Substitutions in a minibinder against a probable L-asparaginase

The target is a probable L-asparaginase from Deinococcus radiodurans: MPASLPRLALIHTGGTIASRPSPDGRGLTPQTPPALPGLEGVQVSEHQPFNLPSPHVTPAHMQQLAHLIEQLAGGHDAVVVTHGTDTLEETAFFLHLCLPAGLPVVLTGSMRHAEEVSWDGPGNLLDAAQVALCPQTAGRGPLVVFGGDIFDARTVTKVHTSAVDAFGGYPGPIGRIDRTAAGPQVHYFARPEPRPTFRPVTLERRVEILYAYAGWQGEGYAGALERADGLVIAALGTGNLPPELLPLIAATDKPVVLATRTHAGPILPVYGYAGGGATLVEAGAIPASFLNAHKARLLLLVLLNLGASREDIRRVFTQGVF

The starting design is a helical minibinder of 101 residues: SDETLERLIEKAQRLIWEAMMLIYEADMLLEKGDPQTAIKMLQEALDTAQDALQDAERAISEAEELGNPELVREAKMLIMWAEWLVDQAQELLEEARQRLE

Predicted complex (target, then binder):
Amino acid sequence: MPASLPRLALIHTGGTIASRPSPDGRGLTPQTPPALPGLEGVQVSEHQPFNLPSPHVTPAHMQQLAHLIEQLAGGHDAVVVTHGTDTLEETAFFLHLCLPAGLPVVLTGSMRHAEEVSWDGPGNLLDAAQVALCPQTAGRGPLVVFGGDIFDARTVTKVHTSAVDAFGGYPGPIGRIDRTAAGPQVHYFARPEPRPTFRPVTLERRVEILYAYAGWQGEGYAGALERADGLVIAALGTGNLPPELLPLIAATDKPVVLATRTHAGPILPVYGYAGGGATLVEAGAIPASFLNAHKARLLLLVLLNLGASREDIRRVFTQGVF
Amino acid sequence: SDETLERLIEKAQRLIWEAMMLIYEADMLLEKGDPQTAIKMLQEALDTAQDALQDAERAISEAEELGNPELVREAKMLIMWAEWLVDQAQELLEEARQRLE
């Protein structure tokens, strides 16, 4: 009976998994979403709130997606979202912040399109569906499944522009899905942990990102600060900046969050020279913990839209309350 | 007035924030095996979320009287969030009390 079968909502948003070469040779264009590979004994409903390449996805689209998932929760056991890979990790993190952990939500995409030999769309999609329906997935919040790896939304990132195994992050996957003669096997390396759910009404606050480099003297800082309600700086190493930034950060009461342009690792504010991370934190900068700059931007955006104080924002980032 | 209504919305958002953080801290205490402290925090969270709901319900009534559809939408979202927090606090309270039995 259909009412006794698992119910899976499949939400398509676009990306290479939903693209093919255009007939006129101009490159990849959006197409009909891929069919879910055969999945016996599962009722599948399909939804397409938008069909965008991931560089066109905005936080407003992410909020629209979160609302759709909440509407579907009462009638479904799990959700799978297909998404383009360039911003998939941002959508995953936004959903992690803004959805309760109870309903399994798994995001995936592909690096190859349907006309390529050995394209990865069907495998990723089947893996995502099977992970989403696995009982051990409940309570973990949104996850990313790619190439058989299961990733935490807080740490997953695209680490290669073109490789089929393009997703990674530090410390790495939190689980795997493998196929055996007895069927798919899902294995997790850690237990789910409690976290708050943040539910901003609007996303009208502005957060801008600045990128530090050798010889940067703060070009663009004053304009970005004027336009924004808060800033994220992709800083050097463990959270260090050129000395010109220290008085600029000290002069504002707007939140300035330090992430790192380094591939991995937390902000460690230990250097005491002018612009060293210890001096920046003393001046009021907020360490992003282990979040990269674009995830720190999303967290700051959400917190600002909730009316969080600067001290509340600092606590969330530094205590890892996300 | 619009300014008074905006203050009421801001107050409801602050109470929602406080309730959310209390629920999170209580959930952590349950994981650490301290249900007695968790119950105290969850009771405070429930009271705080109910106050937020009350303020949000006042806000929607006032926004409708002013004819401001954007503020009506904001107040409706606050009501939904506050109701969700009330439900979460009640569910965790029941769980915490069962752990004492």

The site comprises a proline-rich target loop, roughly Arg191 to Thr202, and a stretch of helices and loops from Leu303 to Val321. The binder faces it with its first helix, including positions 13 to 31, and its third, including positions 73 to 84. All structures here are predicted, and each binding outcome is computed from the modelled interface, not measured. Every step modifies the current lead, initially the starting design.

The first step changes binder Met20, which rests against target Pro196 and Phe198, to Gln. The variant is a poorer predicted binder and is set aside. It has no reliable modelled position, but a polar amide probably suits this nonpolar patch less well than methionine.

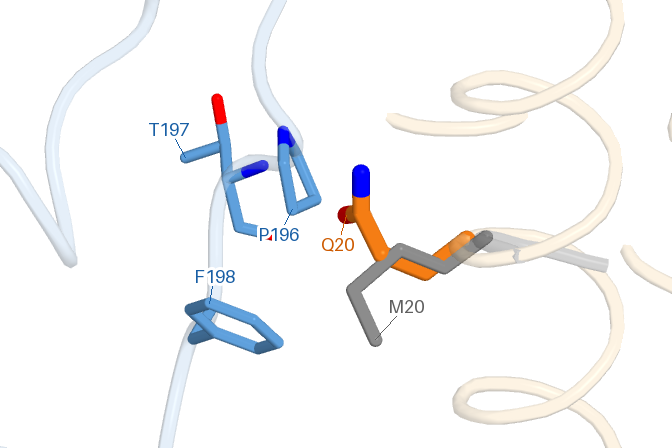
Met20 to Gln near target Pro196, Thr197 and Phe198, with the old side chain gray, the new one orange and target residues blue. The close-ups each come from a single predicted structure, whose polar contacts are dashed; the discussion ignores those that don't recur across predictions.

The next step pairs Met21 to Phe with Met77 to His. Binder Met21 touches target Val321, while Met77 only grazes target His67 and Val201. The pair is predicted to improve binding greatly and gives a new lead. Phe21 reaches target Arg315, Val316 and Val321, and His77 settles against Val201. Elsewhere, binder Gln13 gains a hydrogen bond to the target Leu306 backbone, while Trp17 loses one to target Asp312. The phenyl ring may fill its space better, although either substitution could account for the gain.

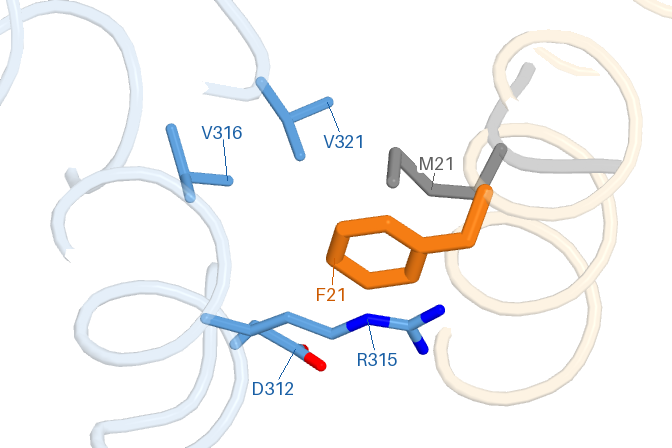
Met21 to Phe beside target Asp312, Arg315, Val316 and Val321.

Met20 to Leu is then combined with Asp27 to Val, replacing binder residues that touch target Pro196 and Pro194, respectively. The calculation strongly disfavors this, so the lead stands. Leu20 shifts to target Phe198, Val27 stays on Pro194, and binder Phe21 loses target Val321. That loss may contribute, as may valine's low preference for helices.

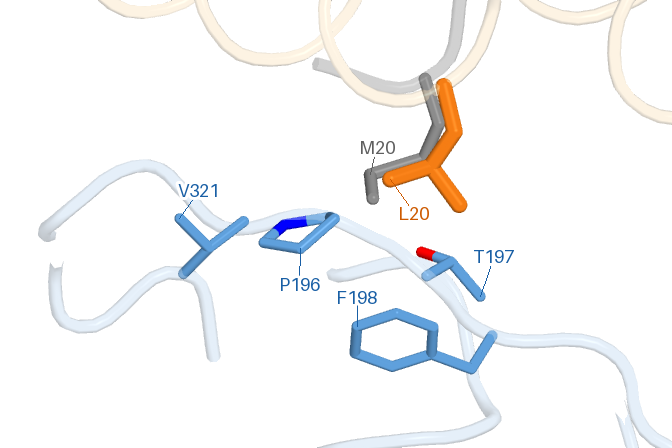
Met20 to Leu with target Pro196, Thr197, Phe198 and Val321.

Another step combines Met20 to Leu with Asp27 to Ile, starting from the same two proline contacts. It is predicted to be about neutral and is not kept. Leu20 again meets target Phe198 and Ile27 meets Pro194, but binder Phe21 retains its contacts. These two variants differ only at position 27, so Leu20 alone cannot explain the previous drop. Isoleucine may fit the helix or the neighboring loop better than valine.

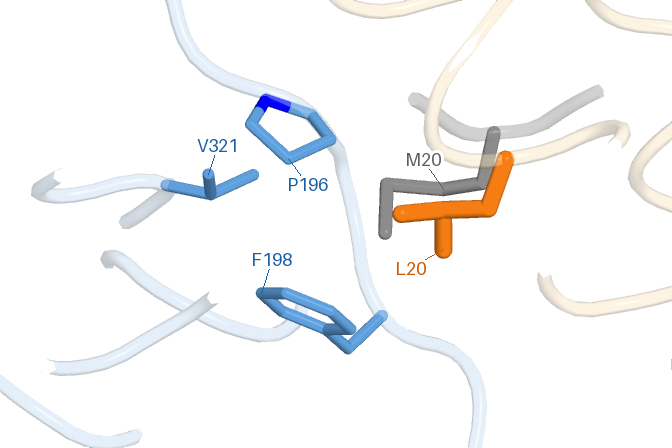
Met20 to Leu with target Pro196, Phe198 and Val321.

Binder Glu25, which forms a salt bridge with target Arg315, is next changed to Met. This is predicted to be highly deleterious, and Glu25 stays. No dependable pose emerges, but removing the arginine's charge partner is a likely cause.

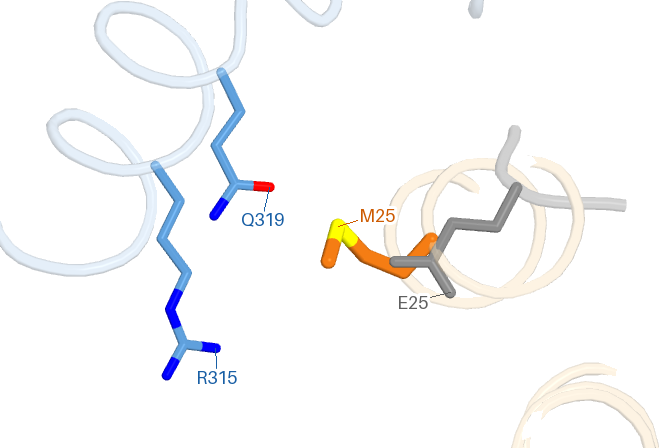
Glu25 to Met near target Arg315 and Gln319.

Phe21 to Lys replaces the binder ring lying against target Arg315, Val316 and Val321. The result is a much poorer predicted binder and is discarded. Its placement is uncertain. In the lead's arrangement, lysine would bring a positive charge beside an arginine and two nonpolar valines, probably a poor match.

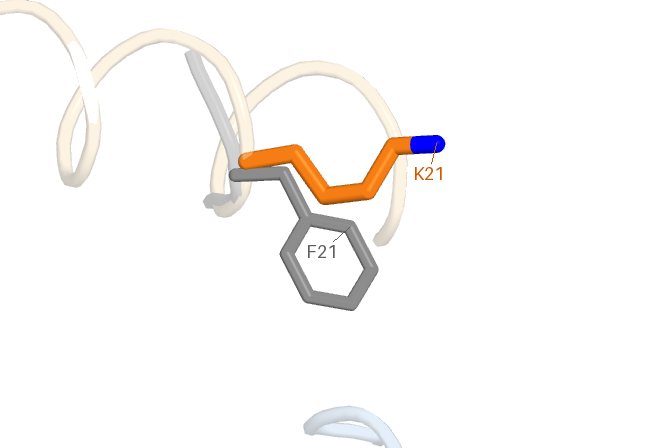
Phe21 to Lys, with the old binder laid onto the new pose and no target residue close enough to draw.

The following step makes Met20 to Phe and Asp27 to Leu, at the positions touching target Pro196 and Pro194. The calculation favors the variant, which becomes the current lead. Phe20 spans target Pro196, Phe198 and Val321, and binder Trp81 gains contact with Phe198, although Gln13 loses its hydrogen bond. Leu27 only brushes the loop. An aromatic ring linking both parts of the site is a plausible explanation, but Phe20 is not tested alone, and leucine may help by stabilizing the helix.

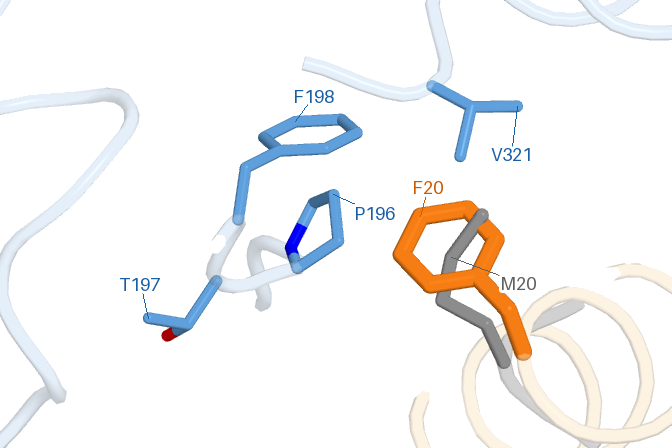
Met20 to Phe among target Pro196, Thr197, Phe198 and Val321.

Phe21 to Val is tried with Glu31 to Trp. Binder Phe21 now contacts target Asp312, Arg315, Val316 and Val321, and Glu31 touches Pro194. The pair is predicted to impair binding severely and is dropped. The model cannot place it with confidence. Valine may be too short to replace the ring, though the bulky tryptophan could also matter.

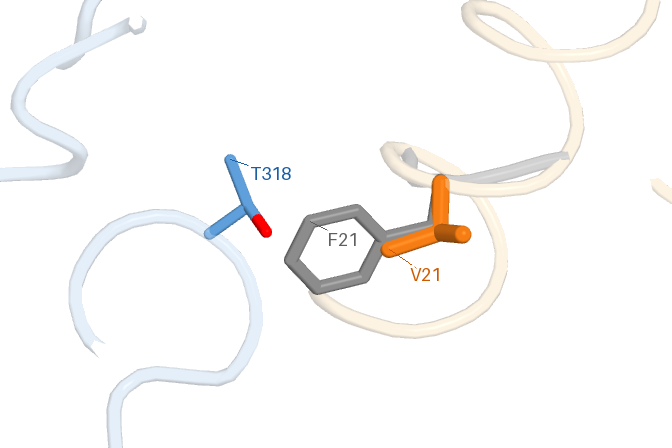
Phe21 to Val with target Thr318, the old binder overlaid on the new pose.

Next come Trp17 to Lys, Phe20 to Leu and His77 to Leu. Binder Trp17 nestles among target Phe198, Leu303, Leu306, Ala308 and Asp312, and hydrogen bonds to the Leu306 backbone. Phe20 covers target Pro196, Phe198 and Val321, while His77 touches Val201 and Thr202. The calculation heavily disfavors the set, leaving the lead unchanged. The binder adopts a different pose, with Lys17 pairing with target Glu193 but near the like-charged Arg154, Leu20 on target Pro266, and Leu77 on target Tyr170. Losing the large indole plausibly removes an anchor, though its effect is not isolated.

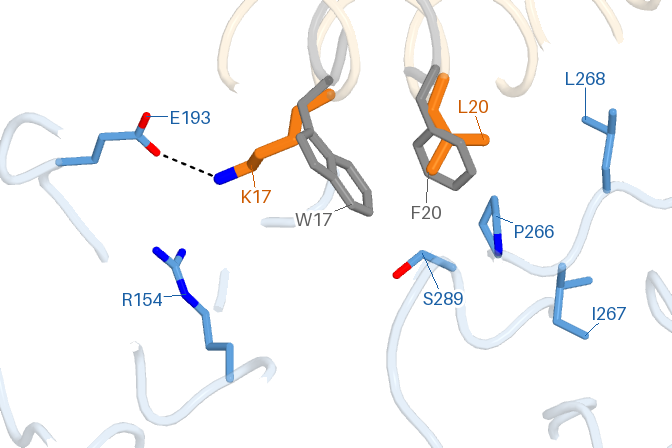
Trp17 to Lys and Phe20 to Leu near target Arg154, Glu193 and Pro266, the old binder overlaid on the new pose.

Leu27 to Trp, Glu31 to Ser and Arg73 to His are made together. Binder Leu27 skims target Pro194 and Arg195, Glu31 touches Pro194, and Arg73 forms a salt bridge with target Glu204. The combination is predicted to be deleterious and is not retained. Trp27 and Ser31 both contact Pro194, while His73 scarcely reaches target Thr202. The added packing may not compensate for the lost salt bridge.

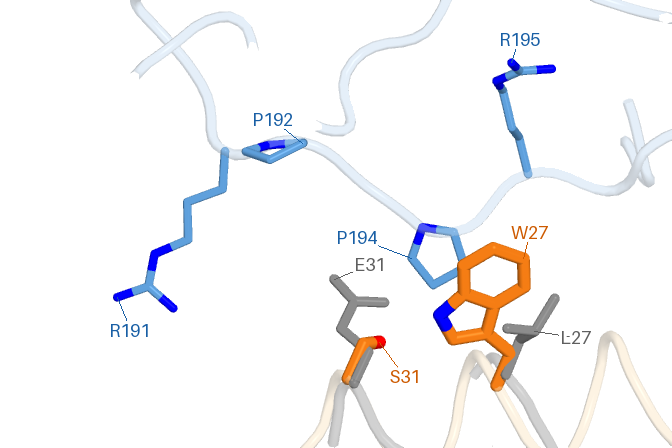
Glu31 to Ser and Leu27 to Trp along target Arg191, Pro192, Pro194 and Arg195.

Another step combines Gln13 to Leu, Glu31 to Asp and Trp81 to Phe. Binder Gln13 grazes target Gly307, Glu31 touches Pro194, and Trp81 lies against Phe198, Arg199 and Leu306. The variant is a slightly better predicted binder and becomes the current lead. Leu13 rests on Gly307, and Asp31 keeps Pro194 while adding a salt bridge to target Arg191. Phe81 retains only Leu306, and binder Phe20 loses target Val321. The gains may narrowly outweigh the lost packing.

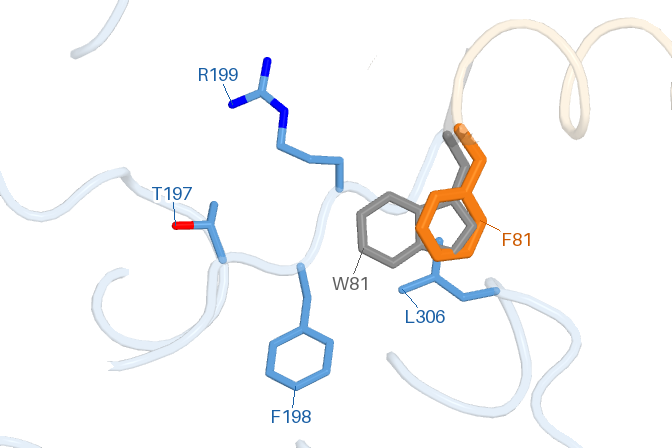
Trp81 to Phe beside target Thr197, Phe198, Arg199 and Leu306.

Leu13 to Ser, Phe20 to Leu and Trp84 to Gln follow. Binder Leu13 touches target Gly307, Phe20 covers Pro196 and Phe198, and Trp84 lies along Thr197 and Arg199. This is predicted to impair binding, so the lead holds. Ser13 hardly meets Gly307, Leu20 keeps only Phe198, and Gln84 only Arg199. The binder's Trp17 hydrogen bond and Glu25 salt bridge also disappear, suggesting that the smaller side chains together loosen the interface.

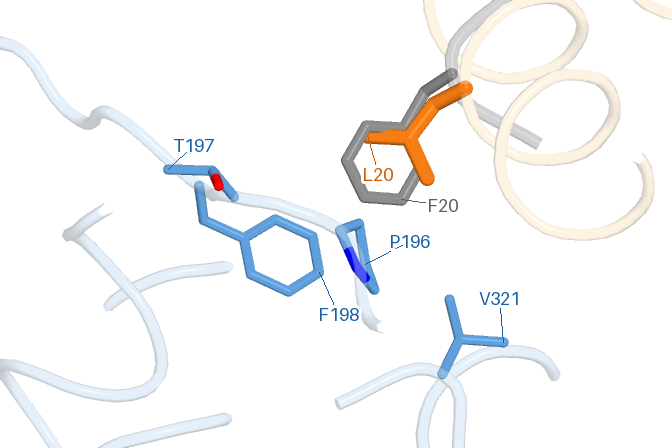
Phe20 to Leu near target Pro196, Thr197, Phe198 and Val321.

The next step makes Phe21 to Glu, Tyr24 to Leu and Phe81 to Ile. Binder Phe21 sits among target Asp312, Arg315, Val316 and Val321, Tyr24 touches Pro196 and Val321, and Phe81 meets Leu306. The variant is a far poorer predicted binder and is set aside. Its contacts cannot be reliably assigned. Removing three rings and placing a negative charge near Asp312 could both contribute.

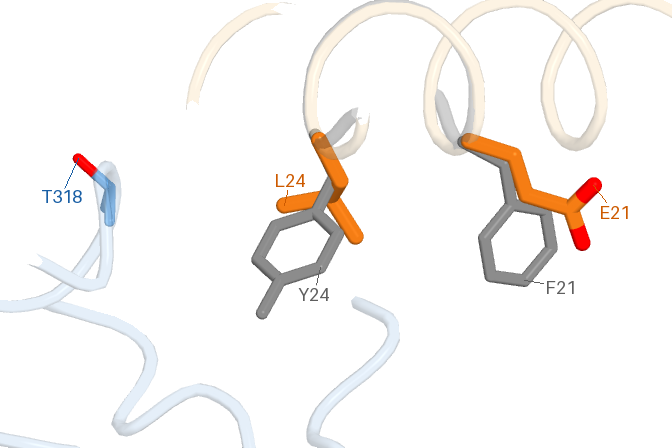
Tyr24 to Leu and Phe21 to Glu with target Thr318, the old binder overlaid on the new pose.

Phe21 to Arg is paired with His77 to Val, replacing the same binder ring and the histidine touching target Val201. The pair is strongly disfavored by the calculation and is not kept. No trustworthy pose results. As with lysine, repulsion from target Arg315 and lost ring packing are plausible causes, though Val77 may share responsibility.

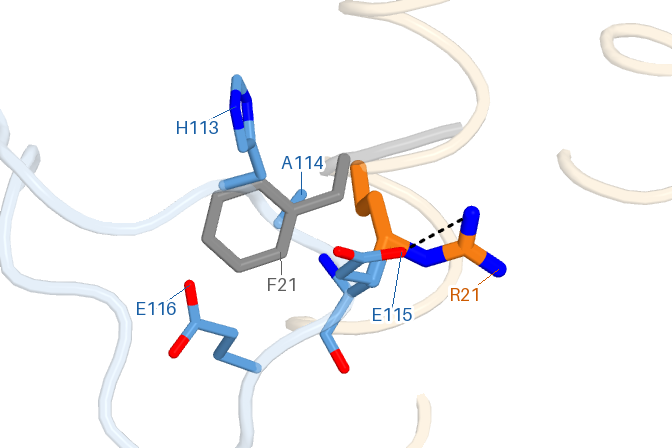
Phe21 to Arg with target His113, Ala114, Glu115 and Glu116, the old binder overlaid on the new pose.

The best design overall carries Leu13, Phe20, Phe21, Leu27, Asp31, His77 and Phe81, and has a confidently modelled interface. It is a far better predicted binder than the start: SDETLERLIEKALRLIWEAFFLIYEALMLLDKGDPQTAIKMLQEALDTAQDALQDAERAISEAEELGNPELVREAKHLIMFAEWLVDQAQELLEEARQRLE

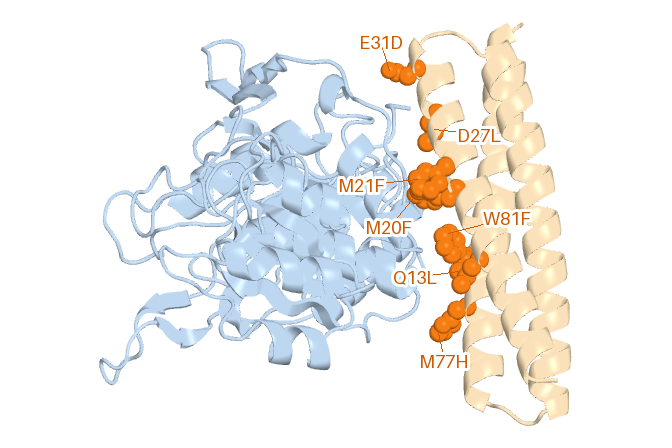
The final complex, with the target pale blue, the binder pale orange and side chains that differ from the start as orange spheres.

Against this target, the predictions favor an aromatic core on the binder's first helix: Trp17 against target Leu303 and Leu306, Phe20 over Pro196 and Phe198, Phe21 beside Val316 and Val321, and Tyr24 at Pro196 and Val321. They favor acidic partners for the target's arginines, most clearly Glu25 for Arg315 and more tentatively Asp31 for Arg191. On the third helix, rings at binder positions 77, 81 and 84 cover target Val201, Leu306 and the loop at Thr197 and Arg199, though none is tested alone. The predictions argue against a polar residue at binder position 20, a charged or small one at 21, removing the acid at 25, and replacing several interface rings at once.